Interviewer: How does a minibinder grip a site that mixes exposed strand backbone and aromatic rings with charged side chains? The target is a collagen-like protein from Runella.

Target sequence: MNTQSIFRTAVAAMLLTSSLLFTQCQGPQGEPGPQGEKGATGDTGATGPKGETGTANVIQVTWQKASDRTDRSSPKYILPSGITLKNSFVAVYITVNSVWWLPLPYDYTSGISAEYLGHYNFFFRESENVIYLRARRLNATGNIDNVYDVGMRAIIVPASILRNGRYSAEFWQDYKTVQKAFNLPD

Starting binder: EIELNSTKTLVKLKTGKLVYLKVEVDVTDKTPEIEEVEVEVEGEKVIVTIEKDEDNEILVTAEVKEN

Designer: Every structure and binding outcome here is a computer prediction, not a measurement. Each step mutates the template, meaning the best design so far.

Interviewer: Tag the K8N variant: better, worse or tie?

Designer: Predicted better, so it becomes the template. In strand 1, asparagine keeps lysine's hydrogen bonds with target V90 and N121 and its contact with F122, but leaves F89. The shorter, neutral side chain may suit these hydrophobic surroundings, though the pose also shifts.

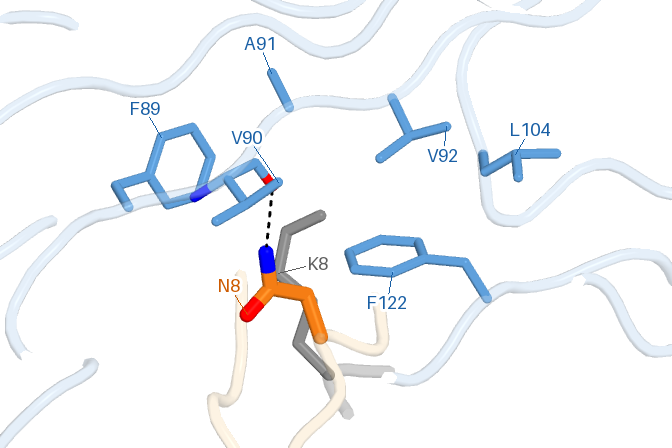
K8N near target F89, V90 and F122, with the old side chain gray, the new one orange and target residues blue. Throughout, dashed lines are the polar contacts of just the one model drawn; the text follows the consensus of the predictions, so the two can differ.

Interviewer: Should L18Y with Y20V be avoided?

Designer: Yes, predicted binding drops sharply. In strand 2, L18 lies against target E170 and Q173, while Y20 touches F89, A169 and W172 and hydrogen-bonds to Q173. The variant cannot be placed reliably. Losing Y20's ring is a plausible cause, but neither mutation is isolated.

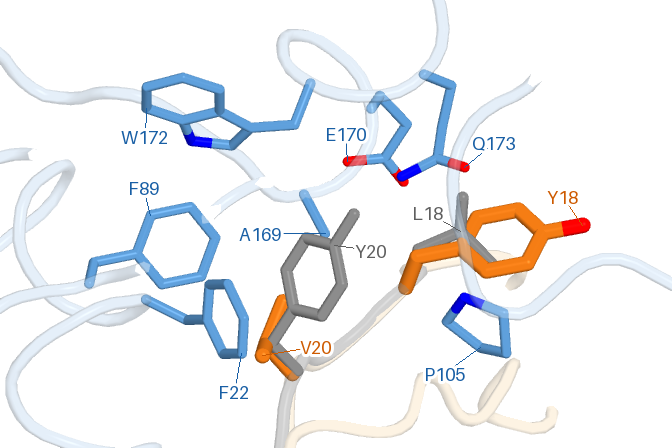
L18Y and Y20V laid onto the template's pose, near target F89, E170, W172 and Q173.

Interviewer: Does the L10M, E57S variant gain or lose affinity?

Designer: Neither; predicted affinity is about unchanged, and the template stays. M10 keeps target P105 and reaches Q173. In strand 5, S57 still hydrogen-bonds to target S74, giving up a salt bridge with R134 but escaping D71's like charge. Those effects may cancel.

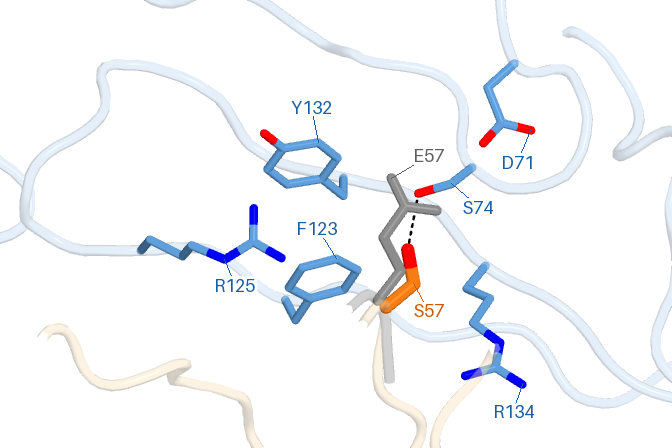
E57S near target D71, S74 and R134.

Interviewer: Say we introduce I50E and I58V. Gain, loss or no real change?

Designer: A large predicted loss. I50 in strand 4 only grazes target V11, and glutamate finds no steady partner, while V58 still meets target F123. The pose shifts and strand 1 loses hydrogen bonds to target E126. Reduced hydrophobic bulk might unsettle the binder's sheet, but the contacts leave the cause unclear.

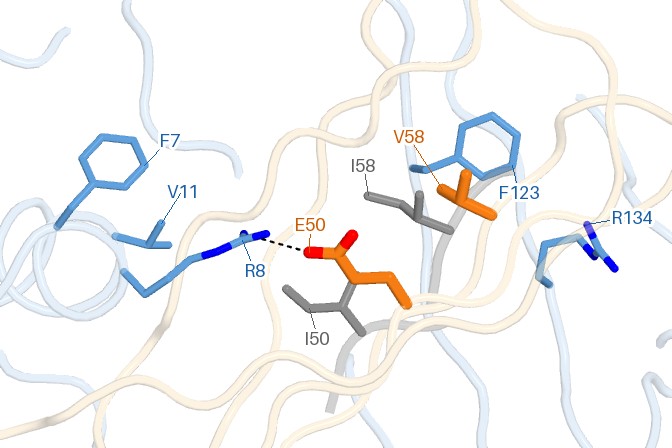
I50E and I58V near target V11 and F123.

Interviewer: Would you expect T7I, N8R and E40R to destabilise the complex?

Designer: Yes, severely, in the prediction. The binder adopts a different pose, its new arginine at position 8 pairing with target E126 and abandoning V90 and N121. I7 loses threonine's hydrogen bond to the target F122 backbone, and R40 has no steady contact. The template's pose may depend on those strand 1 bonds.

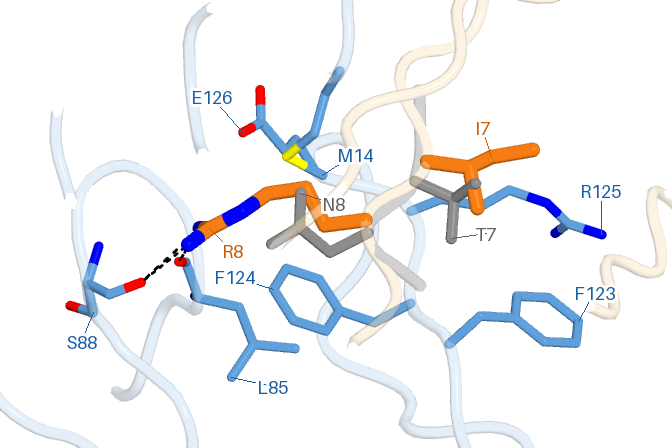
T7I and N8R, with the old binder laid onto the new pose, near target F123, F124 and E126.

Interviewer: Better, worse or tie for L18H with E40I?

Designer: Predicted worse. H18 hydrogen-bonds to target E170 but loses leucine's packing against E170 and Q173. Position 40 only brushes target L15 either way, so the lost packing seems the likelier cause.

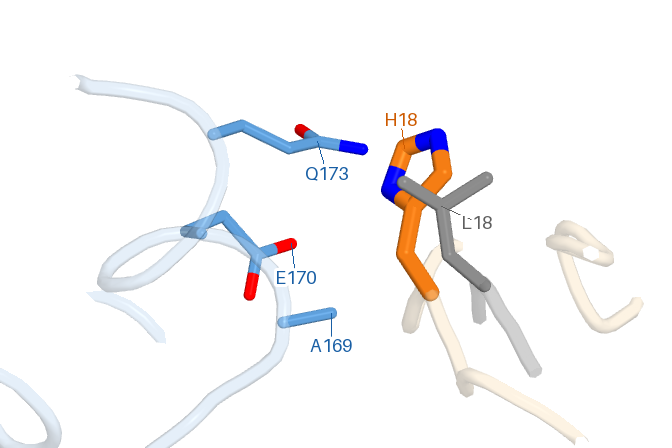
L18H near target A169, E170 and Q173.

Interviewer: Should K22F with L59F be avoided?

Designer: No, the pair boosts predicted binding and joins the template. In strand 2, position 22 trades target T17 for F124 and a backbone hydrogen bond with A12. F59 keeps leucine's contacts with target R134 and R136 and adds H119, Y120 and N121. As the pose shifts, binder Y20 pairs with the target M14 backbone, while strand 1 releases target E126. Broader ring packing and new strand pairing may both contribute.

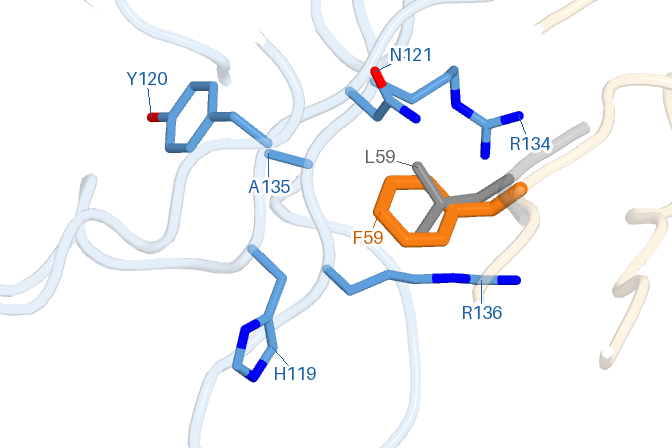
L59F near target H119, Y120, N121, R134 and R136.

Interviewer: Tell me whether L10I, Y20E and D26H together gain or lose affinity.

Designer: They lose much of the predicted affinity, and no dependable pose emerges. In the template, L10 touches target P105, D26 forms a salt bridge with target R8, and Y20 sits against target F89 and W172. A charge probably suits that aromatic patch poorly, though any of these mutations could contribute.

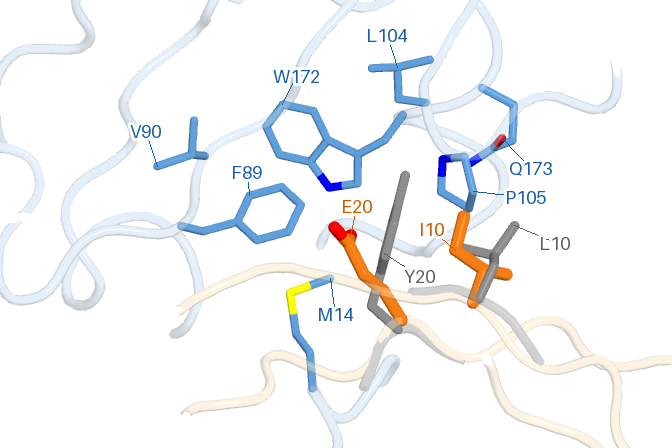
L10I and Y20E laid onto the template's pose, near target F89, P105 and W172.

Interviewer: Say we add E3Y, E51Y and N56W. Gain, loss or no real change?

Designer: No real predicted change, so none is kept. Y3 leaves target R125 and the like charge of E128. Y51 rests on target R136 without the former salt bridge, and W56 loses a backbone hydrogen bond to target R125. New contacts elsewhere, including binder D53 with target N143, may compensate.

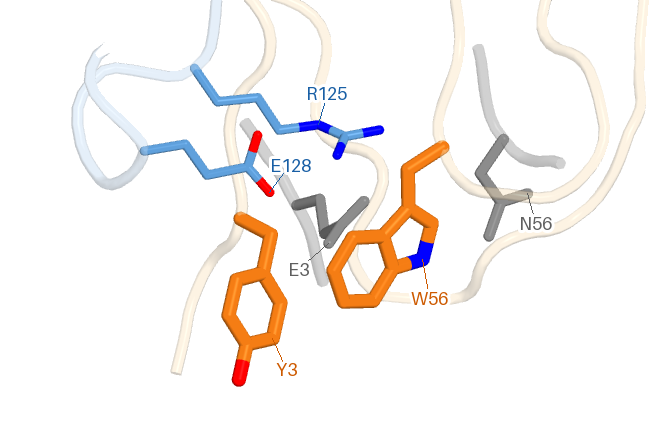
E3Y and N56W near target R125 and E128.

Interviewer: Would S6G, F22W and E57M destabilise the complex?

Designer: Yes, the modelled complex is much weaker. Positions 6 and 22 keep their backbone pairing but stop packing against target F124, with tryptophan moving to V90 and F122. M57 loses the hydrogen bond to target S74 and the R134 salt bridge. That bridge also disappears in the tied E57S variant, so glycine's flexibility or tryptophan's bulk may matter more.

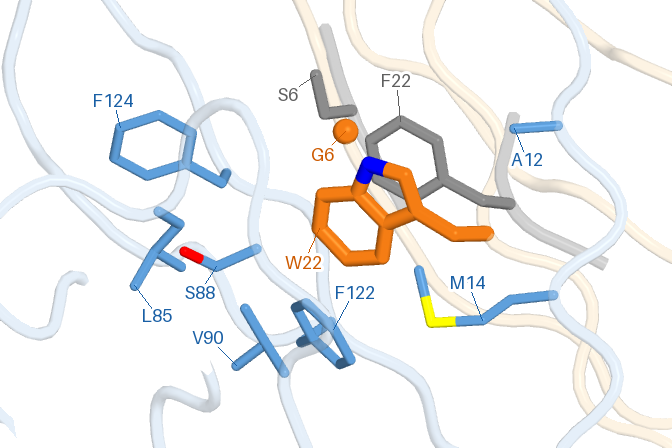
S6G and F22W near target A12, V90, F122 and F124.

Interviewer: How would you tag L4I: better, worse or tie?

Designer: A predicted tie, and leucine stays. Both side chains merely skim target F124 and R125, so their branching probably matters little.

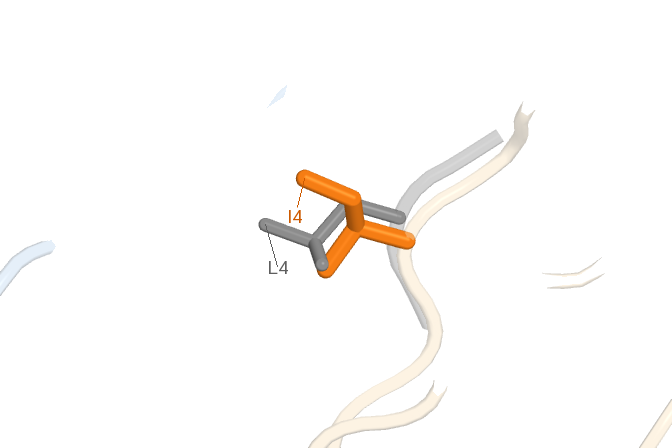
L4I, with no target residue close enough to be drawn.

Interviewer: Should F22Y be avoided?

Designer: Not necessarily; it is predicted neutral, and the template keeps phenylalanine. Tyrosine loses contact with target F124 but preserves the backbone bond to A12, suggesting that this particular ring contact is dispensable.

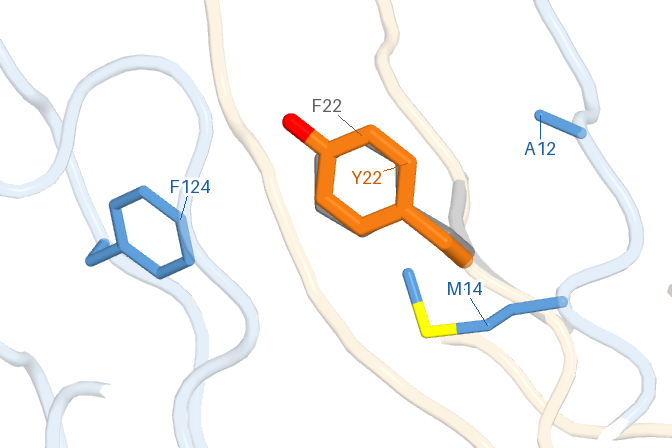
F22Y near target A12, M14 and F124.

Interviewer: Does the N5Y, E33F, E57D variant gain or lose affinity?

Designer: It gains predicted affinity and becomes the template. Y5 keeps asparagine's contacts with target F123 and R125. In strand 3, F33 lies against target R8, where glutamate had no steady partner. The shorter D57 forms salt bridges with both target R125 and R134. Each could help, but their shares cannot be separated.

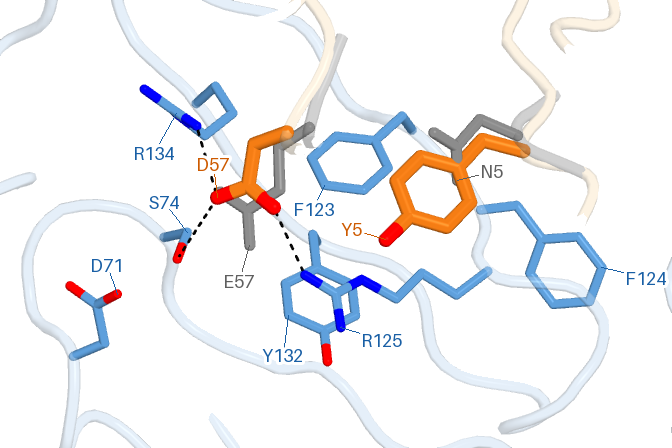
N5Y and E57D near target F123, R125 and R134.

Interviewer: Say we engineer in D53H. Gain, loss or no real change?

Designer: A large loss in computed binding. D53 in strand 4 makes a salt bridge with target R134 and a hydrogen bond with N143. Histidine holds neither, and binder D57 and F59 also lose contacts. This lone mutation suggests that the carboxylate anchors the region.

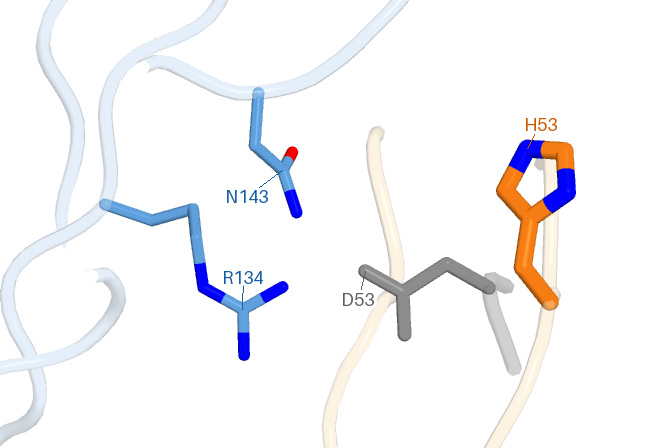
D53H near target R134 and N143.

Interviewer: Would you expect L10F, E24R and E51M to destabilise the complex?

Designer: Yes, strong destabilisation is predicted. R24 turns repulsion from target E126 into a salt bridge, but loses backbone pairing with target A10. F10 reaches target A169 and Q173, while binder Y20 loses its bond to Q173. M51 gives up the salt bridge with target R136. The pose shifts, and the new contacts apparently fail to repay the disruption.

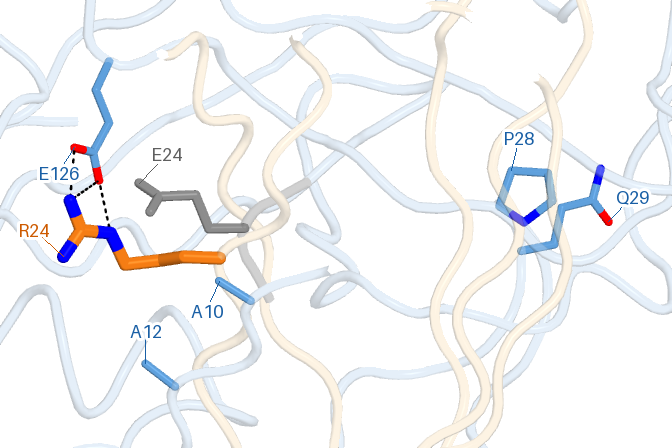
E24R near target A10 and E126.

Interviewer: Tag L4T, E42S and V48I together: better, worse or tie?

Designer: Predicted worse. In this template L4 pairs with the target E126 backbone, whereas T4 only grazes R125. In a loop, S42 loses contact with target L15, and I48 in strand 4 loosens against target V11. Small losses may add up.

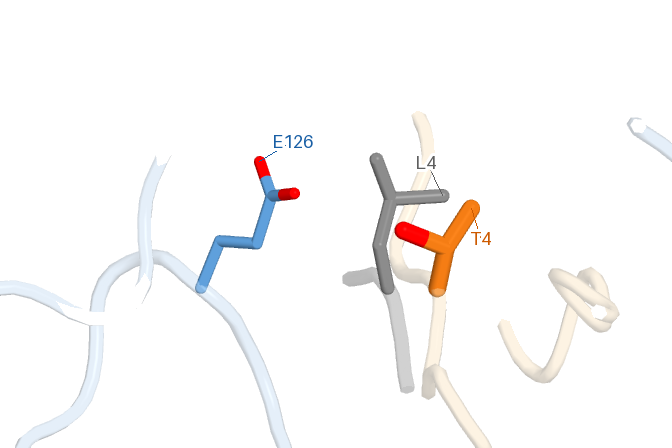
L4T near target E126.

Interviewer: Which design comes out best overall?

Designer: The one carrying N5Y, K8N, K22F, E33F, E57D and L59F. Its predicted binding is far better than the starting binder's, with a confidently modelled interface.

Final sequence: EIELYSTNTLVKLKTGKLVYLFVEVDVTDKTPFIEEVEVEVEGEKVIVTIEKDEDNDIFVTAEVKEN

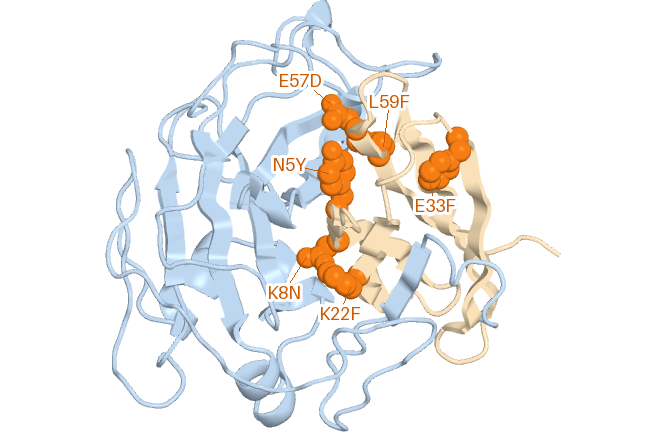
The whole final complex, with the target pale blue, the binder pale orange and side chains that differ from the start as orange spheres.

Interviewer: What does this target want from a binder?

Designer: The predictions favor backbone pairing, with binder strand 1 along target F124 and strand 2 along target R8 to M14. Single mutations support a small neutral amide at binder position 8 and aspartate at 53, facing target R134.

Grouped mutations give less certain support to leucine at 18, tyrosine at 20 against target F89 and W172, and aspartate at 57 between target arginines. They also favor rings at 5, 33 and 59, each lying against a target arginine, and phenylalanine at 22, where tyrosine does about as well.

The predictions argue against removing D53 or the Y20 ring, and against combinations placing glycine at 6, arginine at 8 or glutamate at 50. A new salt bridge looks like a poor trade when it costs established backbone hydrogen bonds.